User: The target is UPF0303 protein E0D97_06435, from bacteria.

Target sequence: MAIADDIETLKRQEEALLFETFTEDDAWALGSRMRQRAADQNLPLVIDIQIAGRPLFYSALPGTSPDNPEWVRRKINVVMRYHKCSYRVSREIAAGGGALDELRGVAPIDFAPHGGCFPVHIRSVGVVGTVTVSGIPQREDHRFVFESLCEFLGTDPAPIALGLEG

Starting minibinder: MLSLKKVKRILKYFKSFFPDEPLKNAQDLLDRIKYAYDNYPEYQAIFDLYGVSAEEFYKSFEKHKKYLDQ

Predicted complex (target, then binder):
Amino acid sequence: MAIADDIETLKRQEEALLFETFTEDDAWALGSRMRQRAADQNLPLVIDIQIAGRPLFYSALPGTSPDNPEWVRRKINVVMRYHKCSYRVSREIAAGGGALDELRGVAPIDFAPHGGCFPVHIRSVGVVGTVTVSGIPQREDHRFVFESLCEFLGTDPAPIALGLEG
Amino acid sequence: MLSLKKVKRILKYFKSFFPDEPLKNAQDLLDRIKYAYDNYPEYQAIFDLYGVSAEEFYKSFEKHKKYLDQ
């Protein structure tokens, strides 16, 4: 699959995965379920959910590293700057020739345009927060968040899923 | 083969993940990058971002090595 096909699929995911509301209790329910899914699959993930920069859920599973919180912070910065999931920004940069130079006006050390962070987009408001994982390859970091959001929102993932190979 | 400028850019990005490590020279940084790449899948995404393979980067590093400790 070409990078352009990934970008179009990621746009459809963003359009499909909208919240009507997102509360502290939602963050706990989503984060707790993500933690259980990761544990069941023995995935060494850090899981982070934030609204307006306020942390609502954080968990580090066994096998994660001290570097994972820094990856999380930088992925969040991408989503909150561009209002796109971090994997879409990664794919758009790759389509443009693979240069961080396309992130004009940002300090590269504060941004990680890599898969794993998805916006919390409230239909009537816009992007207000993030759901982030880090610890496995970036396409699979993204897929994990995508699948978790589909389960949480009751959305069938099959029509809008990325292909297994990237 | 990557230019010296692009190698330096990639090194700077990798190094930003190791701010407090006692890296004495460019070779120490390369060794740390190889360790990170081999052990932590998140670091593989950095090469994807720049559209290069690890192998091409390592070869380019060796080509430019004498200019990287300046």
């Amino acid at each position: 699959m070409a990078i352009a096909d990934d970008i179009e699929t990621l746009k459809r995911q963003e359009e499909a995965l909208l919240f009507e509301t997102f509360t502290e209790d939602d963050a706990w329910a989503l984060g707790s379920r993500m933690r259980q899914r990761a544990a069941d699959q023995n995935l060494p993930l850090v899981i982070d959910i934030q609204i307006a920069g306020r942390p609502l859920f954080y968990s580090a599973l066994p096998g994660t590293s001290p570097d994972n919180p820094e990856w999380v912070r930088r992925k969040i910065n991408v989503v909150m700057r561009y209002h796109k999931c971090s994997y879409r920004v990664s794919r758009e940069i790759a389509a443009g020739g693979g240069a961080l130079d396309e992130l004009r006006g940002v300090a590269p050390i504060d941004f990680a345009p890599h898969g794993g962070c998805f916006p919390v987009h409230i239909r009537s408001v816009g992007v207000v927060g993030t759901v982030t994982v880090s610890g496995i390859p970036q396409r699979e970091d993204h897929r994990f968040v995508f699948e978790s959001l589909c389960e949480f929102l009751g959305t069938d993932p099959a029509p809008i899923a990325l292909g297994l190979e990237g | 083969m990557l230019s010296l400028k692009k190698v330096k850019r990639i090194l700077k990005y990798f190094k930003s993940f190791f701010p407090d490590e006692p890296l004495k020279n460019a070779q120490d940084l390369l060794d740390r990058i190889k360790y990170a790449y081999d052990n932590y899948p998140e670091y593989q995404a950095i090469f994807d971002l720049y559209g290069v393979s690890a192998e091409e980067f390592y070869k380019s590093f060796e080509k430019h090595k004498k200019y990287l400790d300046q």

Expert: Every structure and binding outcome here is a computed prediction, with nothing measured.

User: What happens to affinity when I46L is introduced into the binder's third helix?

Expert: The starting design, our first reference, has no reliable placement on the target, so Ile46's contacts are unknown. Predicted affinity falls. The leucine version is also unplaced, leaving no contacts to explain why.

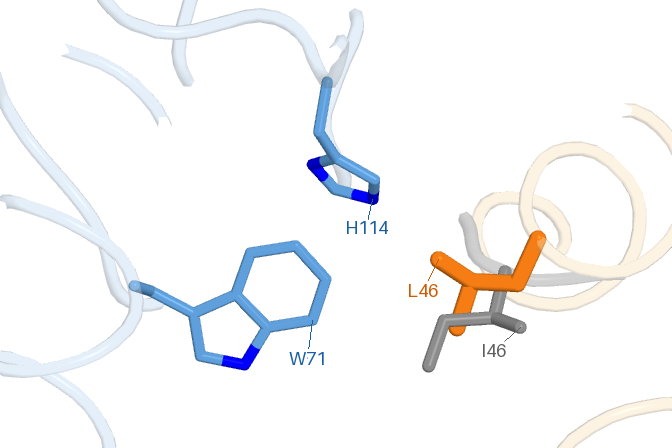
I46L near target Trp71 and His114, with the old side chain gray, the new one orange and target residues blue. Throughout, dashed lines are the polar contacts of just the one model drawn; only those that persist from model to model count as bonds in the text.

User: Should I prioritize E42W, in the same helix?

Expert: Glu42 has no assignable partners in the reference. Deprioritize this change, as predicted binding falls. The pose stays uncertain, and so does the cause.

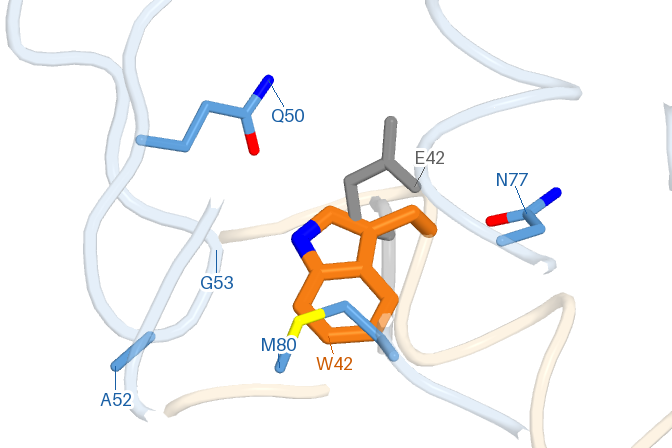
E42W with target Gln50, Ala52, Gly53, Asn77 and Met80, the old binder overlaid on the new pose.

User: Explain briefly how Y43R, one position along, changes binding.

Expert: What Tyr43 touches is unresolved. Arginine erodes predicted binding, with no trustworthy interface to suggest a reason.

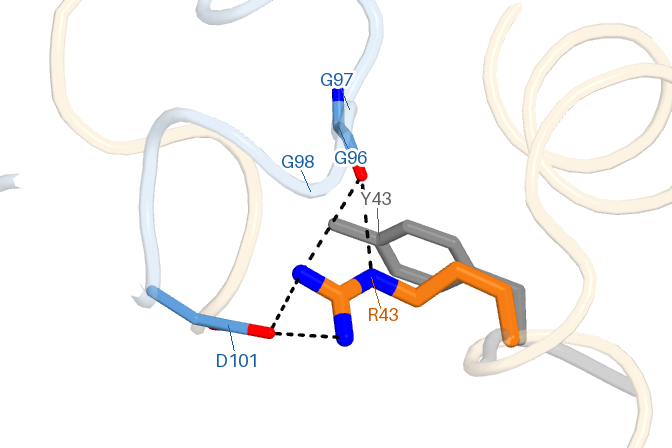
Y43R with target Gly96, Gly97, Gly98 and Asp101, the old binder overlaid on the new pose.

User: Do D48R and G51E together make a better or worse binder?

Expert: Asp48 in helix 3 and Gly51 in the following loop have no established contacts. The prediction is a worse binder. It remains unplaced, and the two effects cannot be separated.

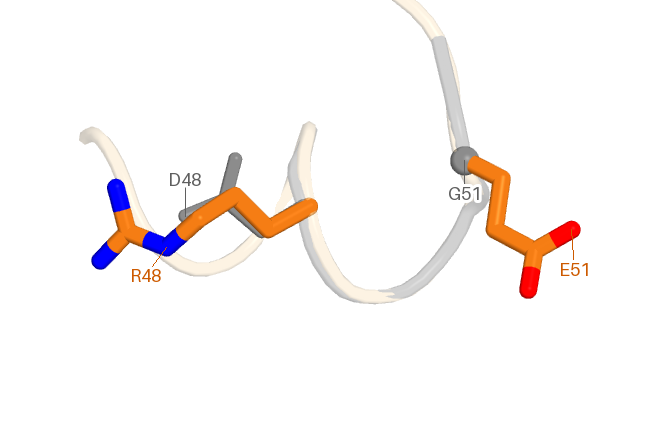
D48R and G51E, the old binder overlaid on the new pose.

User: What does S16K, in helix 1, do to affinity?

Expert: Ser16's partners are unknown in this reference. Computed affinity falls, and the lysine's position is too uncertain to interpret.

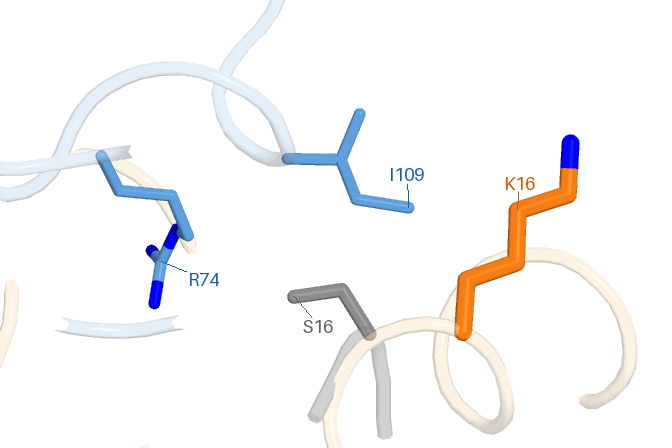
S16K with target Arg74 and Ile109.

User: Is Y13F with L49M worth prioritizing?

Expert: Neither Tyr13 in helix 1 nor Leu49 in helix 3 has dependable contacts here. No, predicted binding drops, without a settled pose to implicate either change. The start remains the reference.

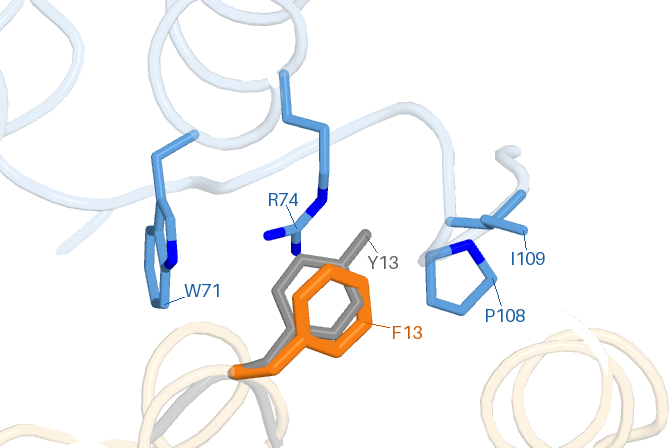
Y13F with target Trp71, Arg74, Pro108 and Ile109, the old binder overlaid on the new pose.

User: How does Q44E with H64Q change binding?

Expert: Gln44 in helix 3 and His64 in helix 4 likewise lack defined partners. The pair boosts predicted binding, and the binder now docks convincingly. Glu44 hydrogen-bonds to the backbone of target Gln138, while Gln64 makes no consistent target contact. A carboxylate is a good acceptor for a backbone amide and may help anchor helix 3, but neither change is tested alone. Both enter the reference.

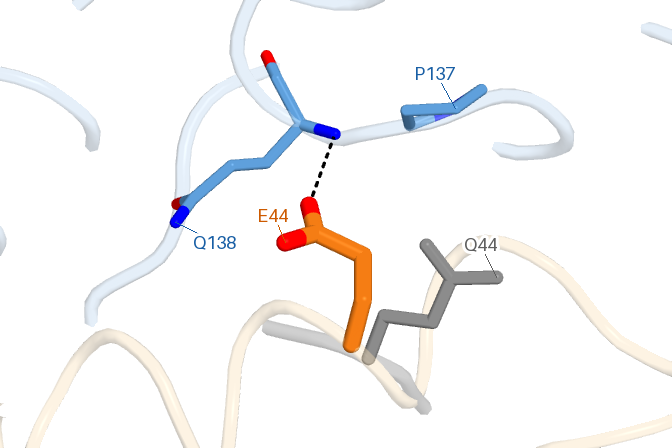
Q44E with target Pro137 and Gln138.

User: Is the binder better or worse with F57V, in helix 4?

Expert: Phe57 has no regular contact with the target. The modelled binder is far worse and loses its defined pose. Interface contacts don't explain this, though the large ring may support the binder's own core in a way valine cannot.

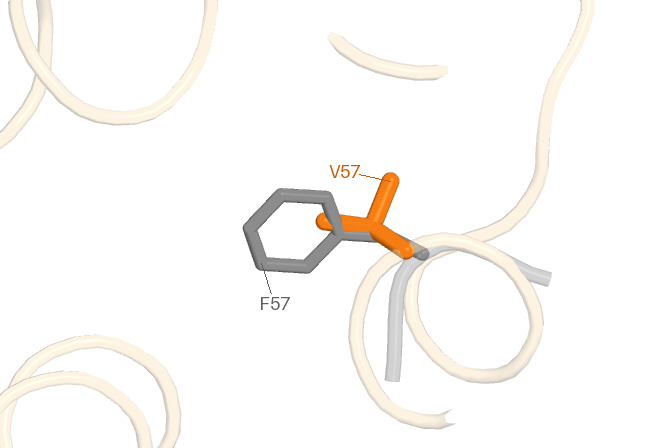
F57V, overlaid on the reference pose.

User: What happens to affinity with P41A, in the loop before helix 3?

Expert: Pro41 rests against target Ile136 and Pro137. Predicted affinity rises sharply, making this the reference. Ala41 keeps both partners, and binder Phe17 gains contact with target Glu70. Releasing proline's backbone constraint may let the binder seat better, although the local contacts alone don't account for so large a gain.

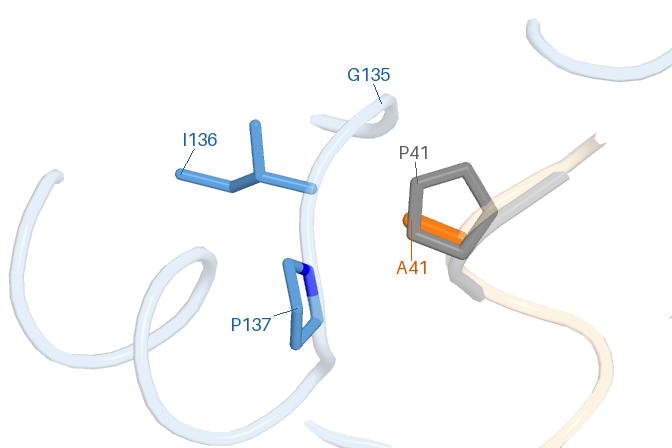
P41A with target Gly135, Ile136 and Pro137.

User: Should I prioritize E42M combined with Y43R?

Expert: Binder Glu42 forms a salt bridge with target Lys75, hydrogen-bonds to Ser134 and lies against Trp71, though near the like-charged Asp141. Binder Tyr43 hydrogen-bonds to target Asp67 and touches Trp71. No, predicted binding falls steeply, and no reliable pose survives. Losing those polar bonds is a plausible cause, but this design cannot apportion the blame.

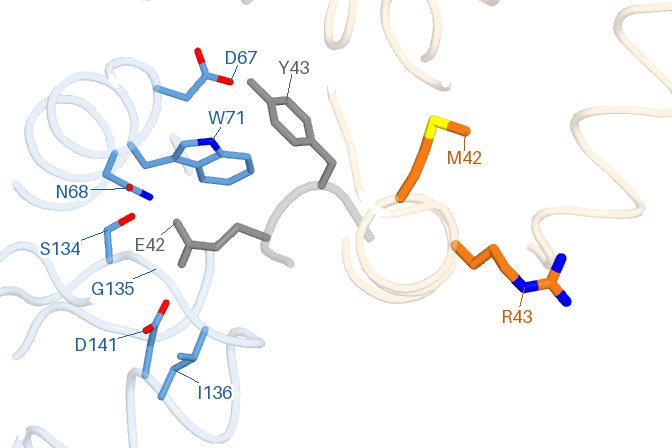
E42M and Y43R on the reference pose, with target residues including Asp67, Trp71, Ser134 and Asp141.

User: Explain how Y43N alone affects binding.

Expert: Tyr43 spans target Asp67 and Trp71. The change severely erodes predicted binding. Asn43 only grazes Trp71 and loses the Asp67 bond. Binder Glu44 and Ala45 pick up target Pro137 and Trp71 respectively, but binder Ala41 leaves target Ile136, and Ala45 loses its backbone hydrogen bond to target His114. The site probably needs tyrosine's combination of aromatic face and hydroxyl, which neither asparagine nor arginine supplies.

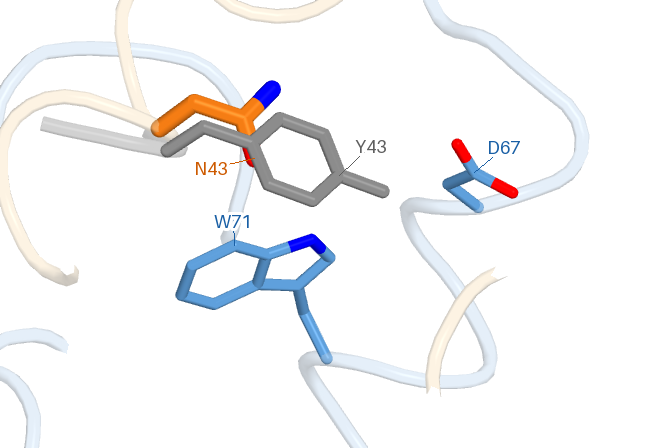
Y43N with target Asp67 and Trp71.

User: Does L49A, in helix 3, give a better or worse binder?

Expert: Leu49 nestles against target Ile93, Pro113 and His114. A worse binder is predicted. Ala49 instead makes a backbone-to-backbone hydrogen bond with target Leu100. Binder Arg32 gains a salt bridge to target Asp67, and binder Tyr50 meets target Leu100 and Asp101, while binder Ala45 loses its bond to His114. The new contacts apparently cannot replace leucine's fit in this largely nonpolar patch.

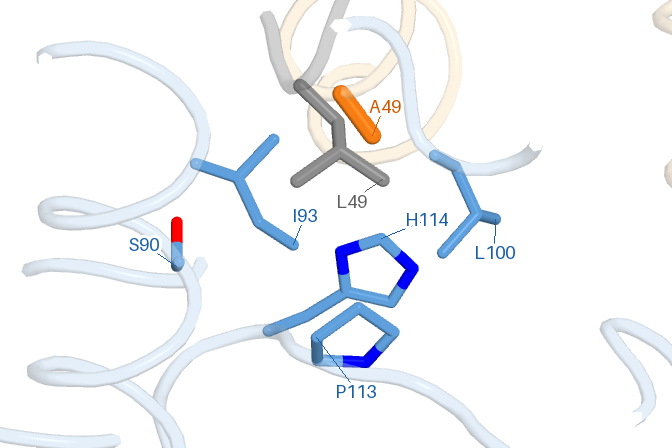
L49A with target Ser90, Ile93, Leu100, Pro113 and His114.

User: How does affinity respond to S16T?

Expert: In the current reference, Ser16 hydrogen-bonds to target Arg74 through both backbone and side chain, and touches target Ile109. Computed affinity rises, so this becomes the reference. Thr16 retains those interactions and adds target Pro108, although binder Phe17 loses target Glu70. Threonine's extra methyl probably improves packing while preserving the hydroxyl, whereas the earlier lysine would bring a positive charge toward Arg74.

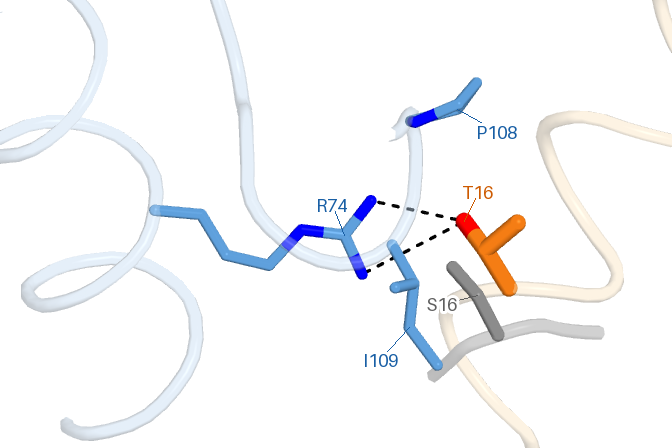
S16T with target Arg74, Pro108 and Ile109.

User: Does R9Y, in helix 1, deserve priority?

Expert: Arg9 forms a salt bridge with target Asp101. No, binding is expected to fall. Tyr9 only brushes that aspartate, suggesting that a neutral ring cannot substitute for the charge pairing.

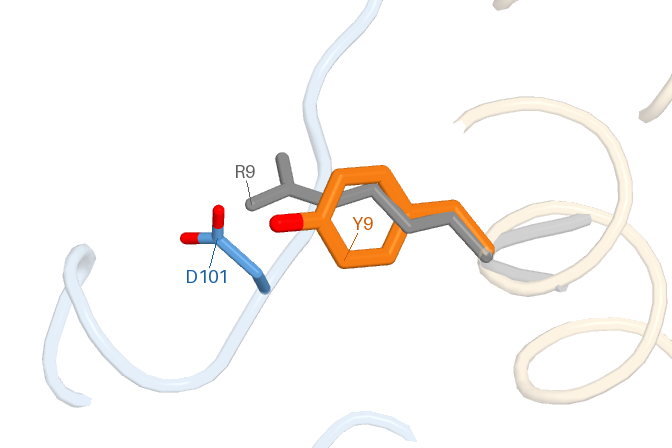
R9Y with target Asp101.

User: In brief, what do D20K and K63E together do to binding?

Expert: Neither Asp20, in a loop, nor Lys63, in helix 4, consistently reaches the target. The pair erodes predicted binding. The replacements make no lasting target contact either, so the interface offers no explanation.

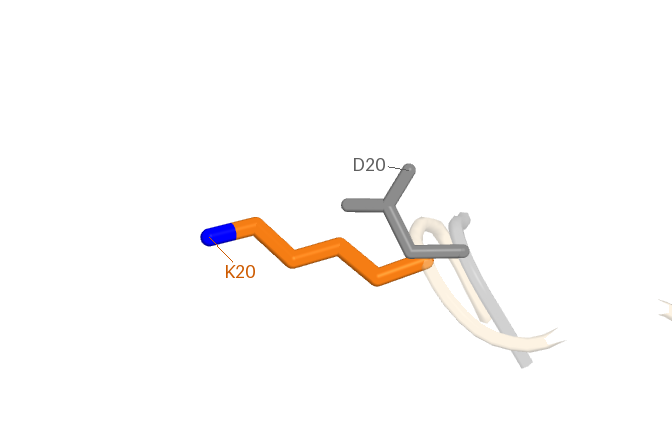
D20K in its binder loop.

User: Would E42L make the binder better or worse?

Expert: Glu42 pairs with target Lys75, hydrogen-bonds to Ser134 and the Gly135 backbone, and leans on Trp71, still close to Asp141. The predicted binder is far worse, with no dependable placement. Leucine cannot make those polar bonds, which likely outweigh any repulsion from Asp141. That reading also fits the tryptophan and methionine designs.

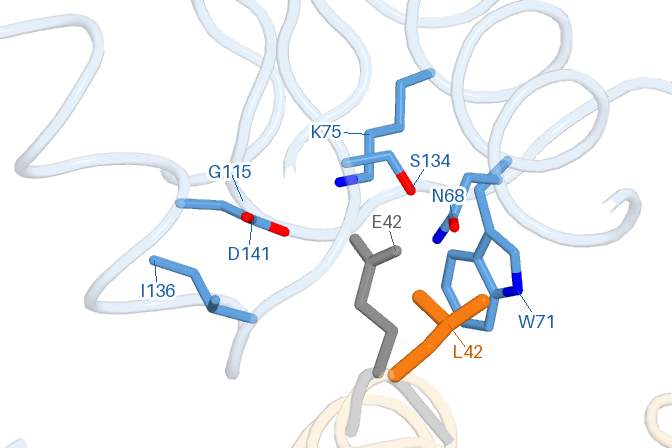
E42L on the reference pose, with target residues including Trp71, Lys75, Ser134 and Asp141.

User: Which design is best overall, and what does this target want?

Expert: The best carries S16T, P41A, Q44E and H64Q, with a confidently modelled interface and far better predicted binding than the start.

Its sequence: MLSLKKVKRILKYFKTFFPDEPLKNAQDLLDRIKYAYDNYAEYEAIFDLYGVSAEEFYKSFEKQKKYLDQ

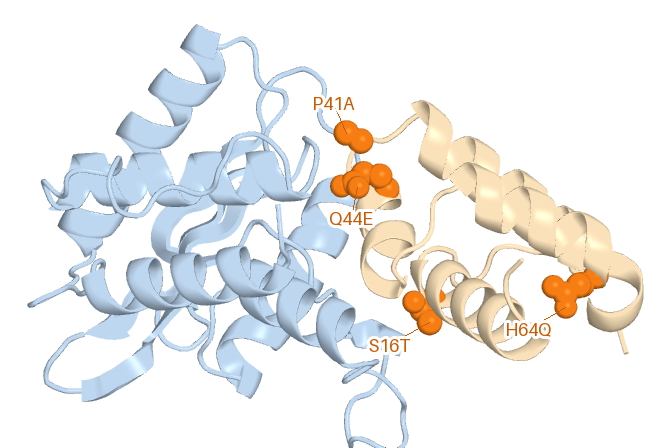
The final complex, with the target pale blue, the binder pale orange and side chains that differ from the start as orange spheres.

The predictions favor an interface built around binder helix 3: glutamate at 42 for target Lys75 and Ser134, tyrosine at 43 for Asp67 and Trp71, and leucine at 49 for the patch around Ile93 and Pro113. Just before that helix, alanine is preferred to proline at 41. Glutamate at 44 reaches the target's Gln138 backbone, though its benefit is seen only alongside H64Q. On helix 1, they favor a positive side chain at 9 for target Asp101 and threonine at 16 for Arg74, Pro108 and Ile109.

Other modelled contacts have less direct support. Binder Phe17 and Ile46 lie against target Trp71, binder Tyr13 and the Ala45 backbone hydrogen-bond to target His114, and binder Asp48 pairs with target Arg91.

The predictions argue against hydrophobic replacements at binder position 42, removing the charge at 9, and shrinking Tyr43, Leu49 or even Phe57, which lies outside the interface.